Substitutions in a minibinder against a Spo0E-like protein

The surface this binder covers is mostly helical, with leucine and methionine side chains lying among polar and charged ones. It belongs to the target, a Spo0E-like sporulation regulatory protein from Sinobaca. All structures and binding outcomes described here come from computation, and none has been measured.

Target sequence: MSTPIHTKEQHLDYLQKQFGLIQQMVSGLPSDQADIEDLERLEKMLDNLMIKIQQFKPDWKEQGES

Starting binder, 81 residues: SLEEDLERLEEEVGDNPAAQHLYRVLSFPVDMVESGDPFDEDDLEIIKDMIDEAEKKGKIPKNVYRQQRLILELMEQKAKS

The predicted pose of the binder on its target:
């Protein structure tokens, strides 16, 4: 088990990088060439991120309850 | 190293906007793997799908596509170990 500060720091770093990736995926889409598949990929990225946040929440609660 | 492969890719993409976009997208997971941060293989599959679609639609040259796929495969190997 990692230390509470290290785990939280890793989670925040992951979130920061994931938002950067999503922003990059969207920022390169030309409006005249973007299609439904681009939205579906964005949706998958957001779903994966939501799952990760759900996994992080119990870890953060445990550290706060000690 | 993945950083050297990414530098080589940057040179090959030149002024091609679609290739530059995918290069920038690839730089995020390379940075995570090189930092030893957790990285989700599901995100790699999404990026692979973007690259495959770009090649299928003729948006990127085959040499760029092959280099991007090489980088993806190397990241997948590191993520599994």
């Amino acid at each position: 088990m990692s230390t509470p500060i290290h785990t939280k720091e890793q989670h925040l770093d992951y979130l920061q990088k994931q938002f950067g990736l999503i922003q990059q995926m969207v920022s390169g889409l030309p409006s005249d060439q973007a299609d439904i598949e681009d939205l579906e990929r964005l949706e998958k990225m957001l779903d994966n991120l939501m799952i990760k946040i759900q996994q992080f929440k119990p870890d953060w609660k445990e550290q706060g309850e000690s | 190293s993945l950083e050297e492969d990414l530098e080589r890719l940057e040179e090959e993409v030149g002024d091609n906007p679609a290739a530059q976009h995918l290069y920038r997208v690839l730089s995020f997971p390379v940075d995570m793997v090189e930092s030893g941060d957790p990285f989700d293989e599901d995100d790699l599959e999404i990026i692979k799908d973007m690259i495959d679609e770009a090649e299928k639609k003729g948006k990127i040259p085959k040499n760029v596509y092959r280099q991007q796929r090489l980088i993806l495969e190397l990241m997948e190997q590191k993520a599994k170990s």

Each variant is built on the running best, initially the starting binder, and compared with it. Residues belong to the binder unless marked as the target's.

Q: How does R24E+F28M+D37N fare?

A: It comes out about level in the prediction and is set aside. E24 adds a hydrogen bond to target Q24, which M28 no longer reaches. N37 trades a salt bridge with target K17 for a hydrogen bond to target D13, previously a like-charged neighbor. Gains and losses may cancel.

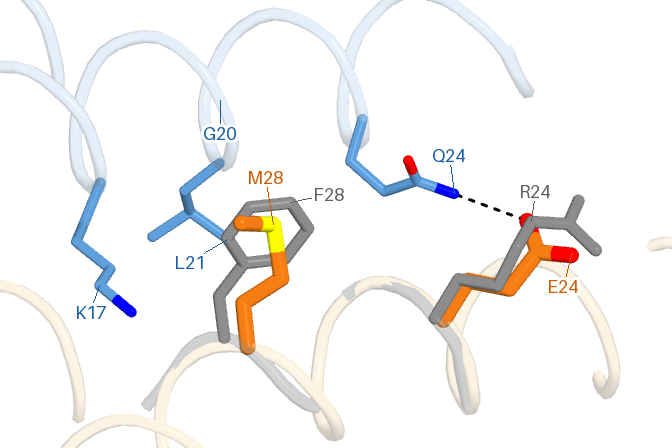
F28M and R24E beside target K17, G20, L21 and Q24, with old side chains gray, new ones orange and target residues blue. These views use one predicted model apiece and draw its polar contacts as dashes; the text goes by what most predictions agree on, which may be fewer bonds.

Q: What does H21Y+P38W+F39L do?

A: The calculation has no real preference, so the start stays. Y21 keeps the hydrogen bond to the backbone of target M25 but loses the one to Q24. W38 spreads over target Y14, K52 and F56, while L39 makes no lasting contact and I47 leaves target L21.

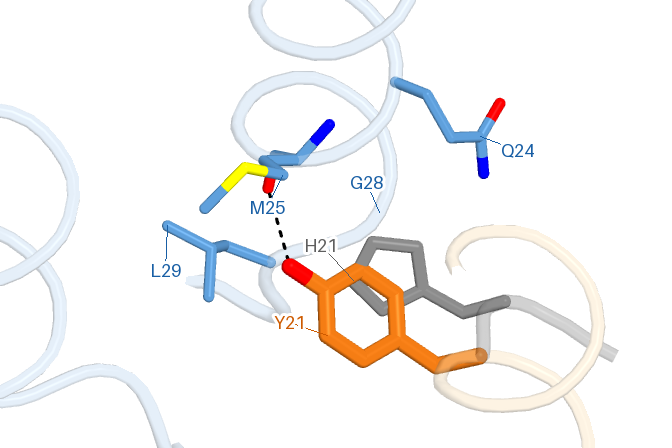
H21Y with target Q24, M25, G28 and L29.

Q: What follows from D31N+P38V+D43E?

A: Little change is expected, and the variant is dropped. N31 and V38 give up only marginal contacts. E43 still hydrogen-bonds to target Q18 but switches its other partner from target N48 to Y14, so a longer acid seems tolerated.

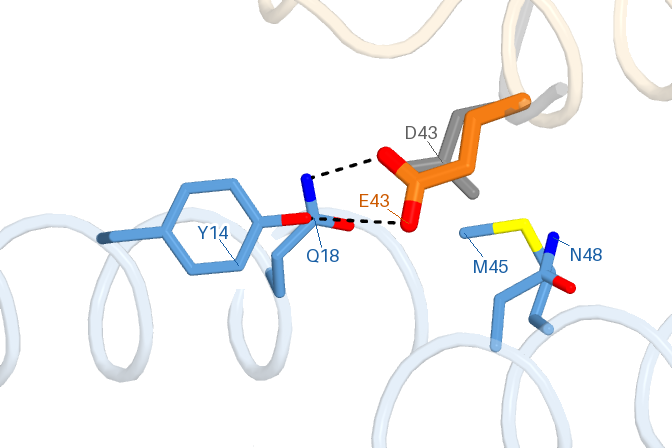
D43E among target Y14, Q18, M45 and N48.

Q: Where does R24Q+D40I+D49E stand?

A: It roughly ties in the prediction and is not kept. Residue 24 now just grazes target Q24, and I40 leaves target K52. The salt bridge from position 49 moves from target R41 to K44.

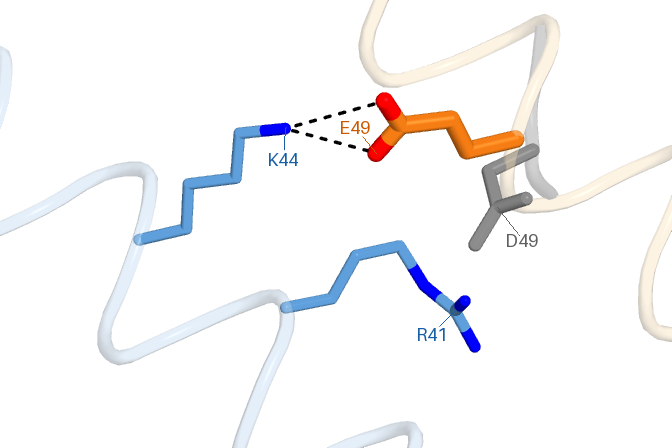
D49E near target R41 and K44.

Q: What about F28Y alone?

A: It is expected to make little difference, and the start remains the running best. The ring still covers target G20 and L21, but meets target K17 instead of Q24. The site appears to accept the hydroxyl without needing it.

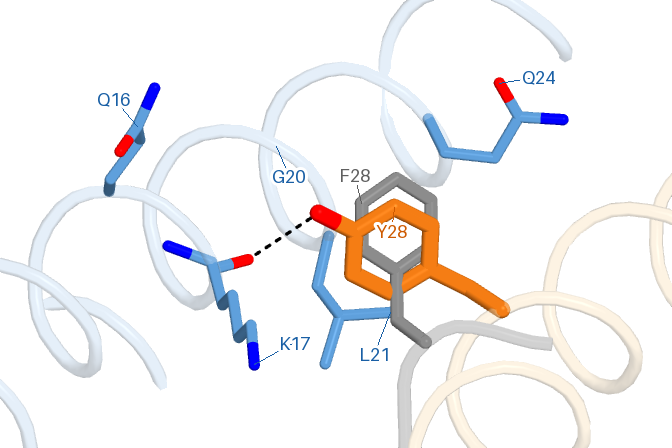
F28Y beside target K17, G20, L21 and Q24.

Q: How does D43N compare?

A: It comes out ahead in the prediction and becomes the running best. Like the aspartate, this asparagine in helix 3 hydrogen-bonds to target Q18 and N48 and rests against target M45, so those contacts do not explain the gain. Plausibly, a neutral amide costs less than an acid to remove from water among these uncharged partners.

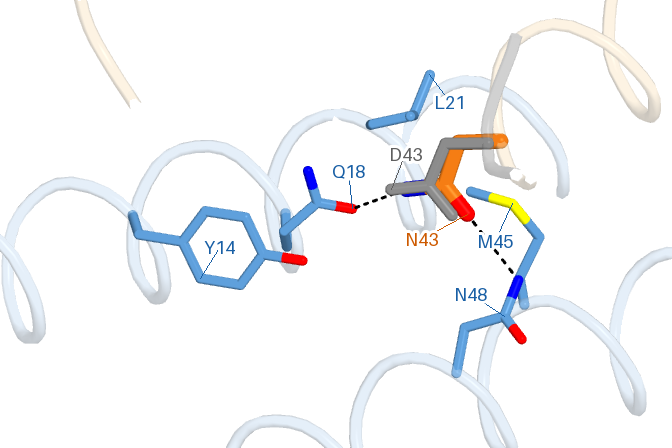
D43N surrounded by target Q18, M45 and N48.

Q: What happens with R24K+D40S+D49Y?

A: The calculation strongly disfavors it, and it is discarded. In the running best, R24 touches target Q24, D40 hydrogen-bonds to target Y14, and D49 pairs with target R41. The variant cannot be placed reliably on the target, so its contacts are unknown and no single substitution can be blamed.

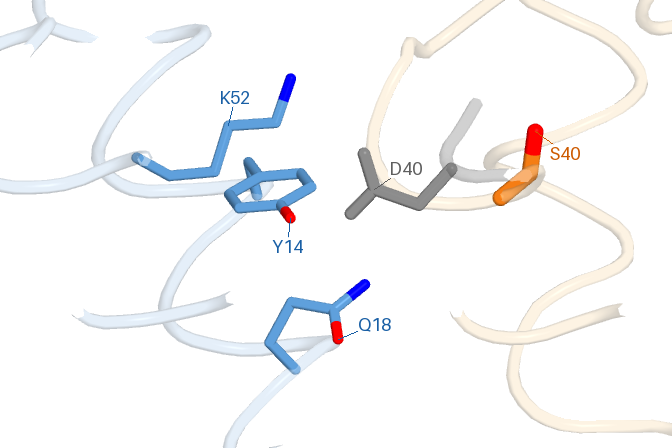
D40S, laid onto the earlier design's pose, near target Y14, Q18 and K52.

Q: How does E34V+S35N+I47V+Q68A turn out?

A: It falls behind in the prediction and is dropped. Of these positions, only 47 has a firm contact beforehand, with target L21, and the shorter valine loses it. That may contribute, though the salt bridges from D31 to target K17 and D49 to target R41 also disappear.

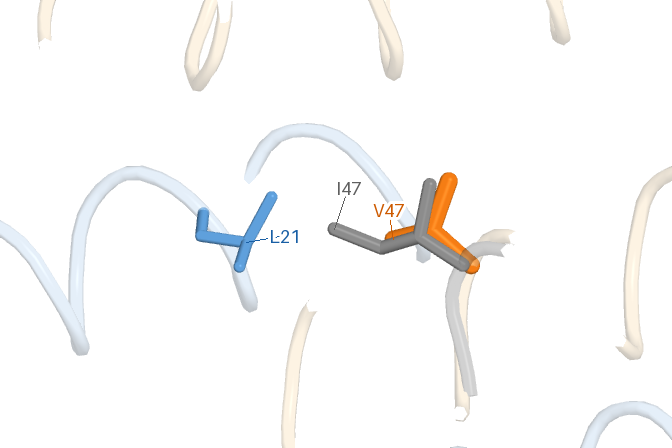
I47V and target L21.

Q: What is the effect of F28L+I47M+D49E?

A: The set is expected to hurt and is not kept. L28 retains target G20 and L21 but misses Q24, while M47 still meets target L21. E49 loses the salt bridge to target R41. Methionine at 28 and glutamate at 49 each appear in an earlier level variant, so the cause is uncertain.

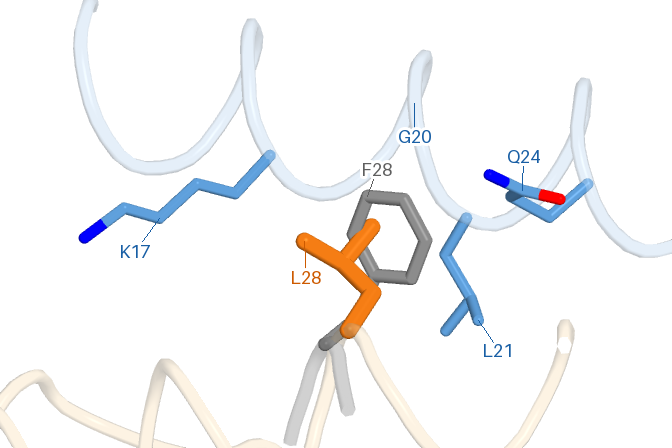
F28L with target G20, L21 and Q24.

Q: How does P17A+F28Y+I46V+E53S fare?

A: It is favored by the calculation, and all four substitutions carry forward. A17 has no stable contact, Y28 keeps the same partners, and V46 still lies against target R41, K44 and M45. S53 gives up a salt bridge to target R41 but removes a negative charge near target E37 and D38. Reduced repulsion is a possible reason, though no variant isolates it.

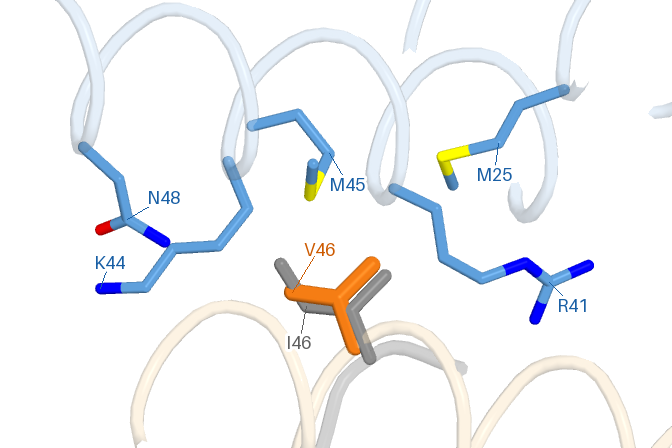
I46V facing target R41, K44 and M45.

Q: What does R24A+M32Y+N43Y+K59T do?

A: It comes out behind in the prediction, leaving the running best unchanged. Y43 reaches target L21 but forfeits the hydrogen bond to target N48. Y32 loses target Y14 and Q18, A24 mostly withdraws from target Q24, and position 59 still only brushes target Q33. The cost may be shared.

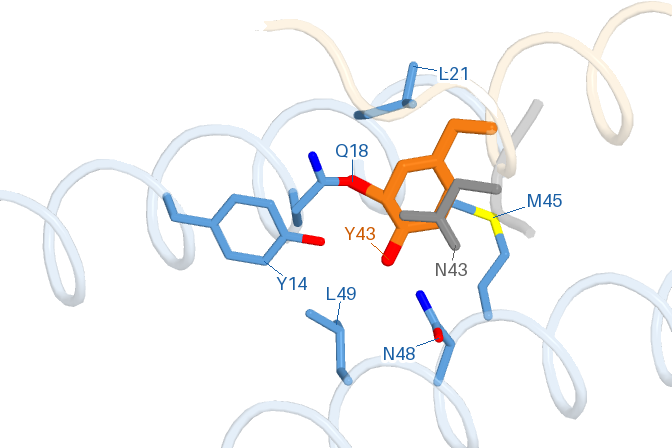
N43Y among target Q18, L21, M45 and N48.

Q: Where does D40N+M50Y+A54S stand?

A: The calculation disfavors it, and it is set aside. N40 keeps the hydrogen bond to target Y14, Y50 keeps target M25 and R41, and position 54 still lacks a regular partner. These contacts offer no clear explanation, although elsewhere R24 leaves target Q24 and D31 loses its salt bridge to target K17.

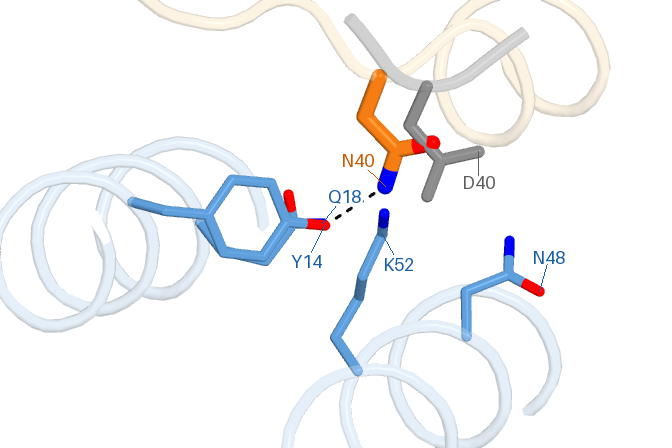
D40N near target Y14, Q18, N48 and K52.

Q: What about N43K alone?

A: It is expected to hurt greatly, so N43 stays. Lysine lies along target Q18, L21 and M45 without the hydrogen bonds to target Q18 and N48. A long, positively charged side chain probably fits poorly in this uncharged site.

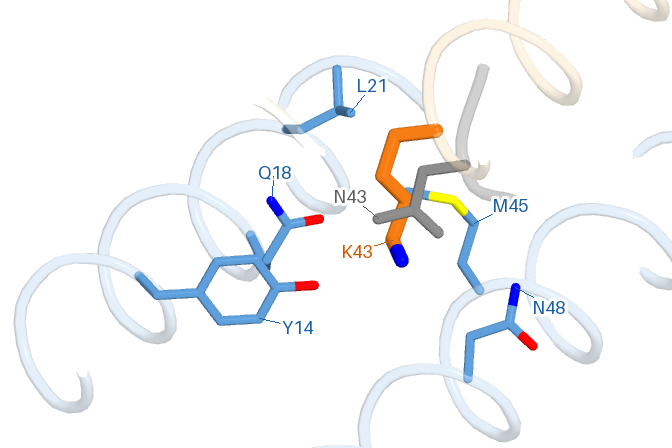
N43K with target Q18, L21, M45 and N48.

Q: What follows from A18M+P38E+K59H?

A: The combination is expected to help and becomes the running best. Positions that had little or no contact now engage: M18 meets target loop residues P30 and Q33, H59 settles against target Q33, and E38 forms a salt bridge with target K52. H21 also gains hydrogen bonds to that loop's backbone. The wider interface may explain the gain.

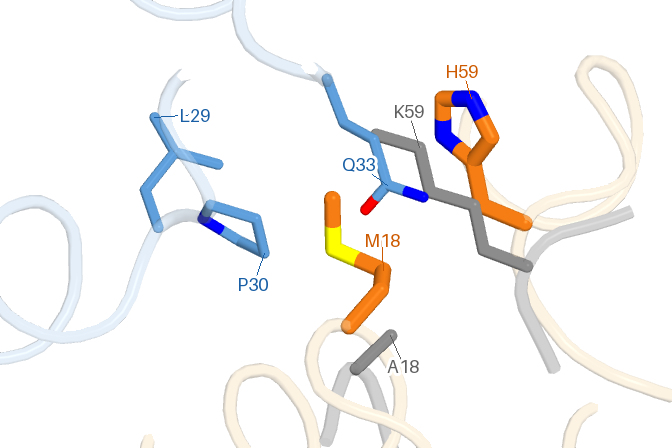
A18M and K59H beside target L29, P30 and Q33.

Q: How does P29L+D40N+M50Y compare?

A: It comes out ahead in the prediction and is carried forward. The new leucine reaches target L21, where proline had no lasting contact, and may also stabilize helix 2. N40 and Y50 keep their predecessors' partners, while N43 shifts a hydrogen bond from target Q18 to the backbone of target M45. Since D40N and M50Y also occur in a disfavored variant, P29L is a plausible contributor, but the backgrounds differ.

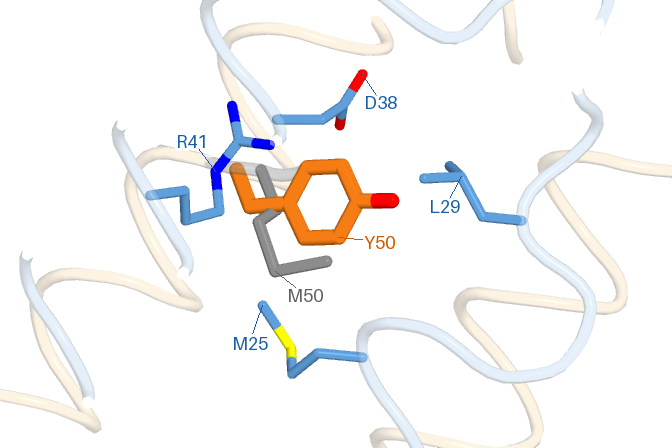
M50Y with target M25, L29, D38 and R41.

Q: What happens with L29W+N40V+N43W+V46F?

A: It lands far behind in the prediction and is discarded. W29 loses target L21, V40 cannot hydrogen-bond through its side chain to target Y14, and F46 loses target R41. W43 bonds to target Q18 in place of M45 and N48. So much added bulk probably disrupts the fit.

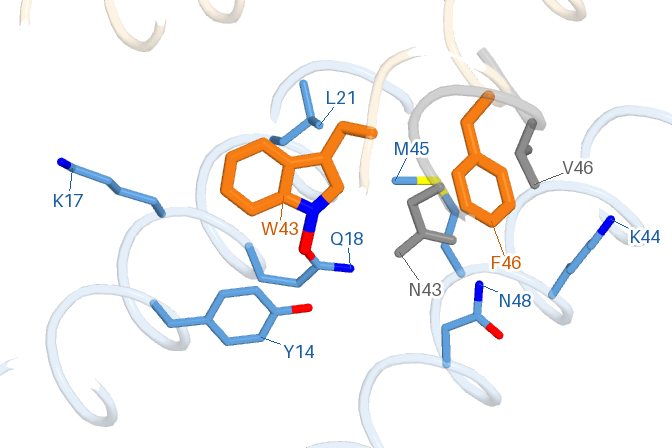
N43W and V46F among target Q18, L21, K44, M45 and N48.

Q: What is the effect of D42G?

A: The prediction is about the same, and D42 is retained. Aspartate leans against target N48, whereas glycine scarcely reaches it, suggesting that this contact contributes little.

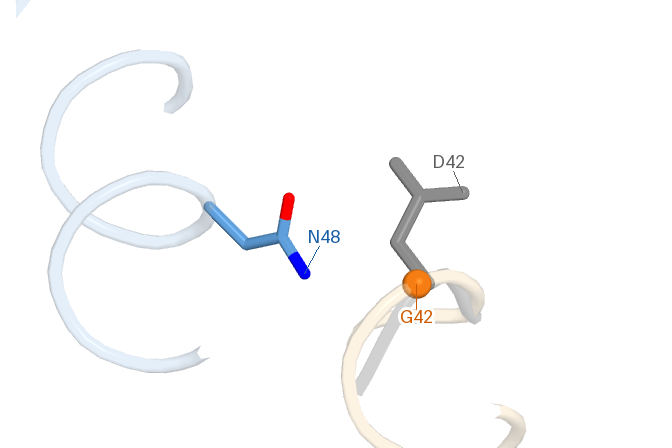
D42G next to target N48.

The overall best carries P17A+A18M+F28Y+P29L+P38E+D40N+D43N+I46V+M50Y+E53S+K59H. It comes out far ahead of the start in the prediction, with a confidently modelled interface.

Final sequence: SLEEDLERLEEEVGDNAMAQHLYRVLSYLVDMVESGDEFNEDNLEVIKDYIDSAEKKGHIPKNVYRQQRLILELMEQKAKS

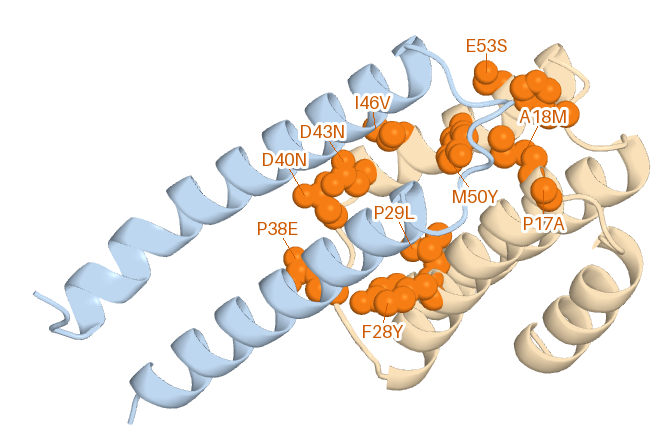
The whole final complex, with the target pale blue, the binder pale orange and side chains that differ from the start as orange spheres.

The predictions favor a binder that covers the target's L21, M25 and M45 with nonpolar and aromatic side chains, here V25, Y28 and L29 from helix 2 and V46, I47 and Y50 from helix 3. The clearest single preference is for a small neutral amide at 43, hydrogen-bonded to target N48.

Around this center, the favored design meets the target's loop with M18, H21 and H59, offers target Y14 a hydrogen bond from position 40, and matches charges: D37 with target K17, E38 with target K52, and K57 with target D35 and E37. A neutral serine at 53 sits beside target E37. These features are inherited from the start or arrive in groups, so their individual worth is less certain.

The calculations argue most directly against lysine at 43. More tentatively, they discourage large rings there, extra bulk at 29 and 46, and a shorter side chain at 47.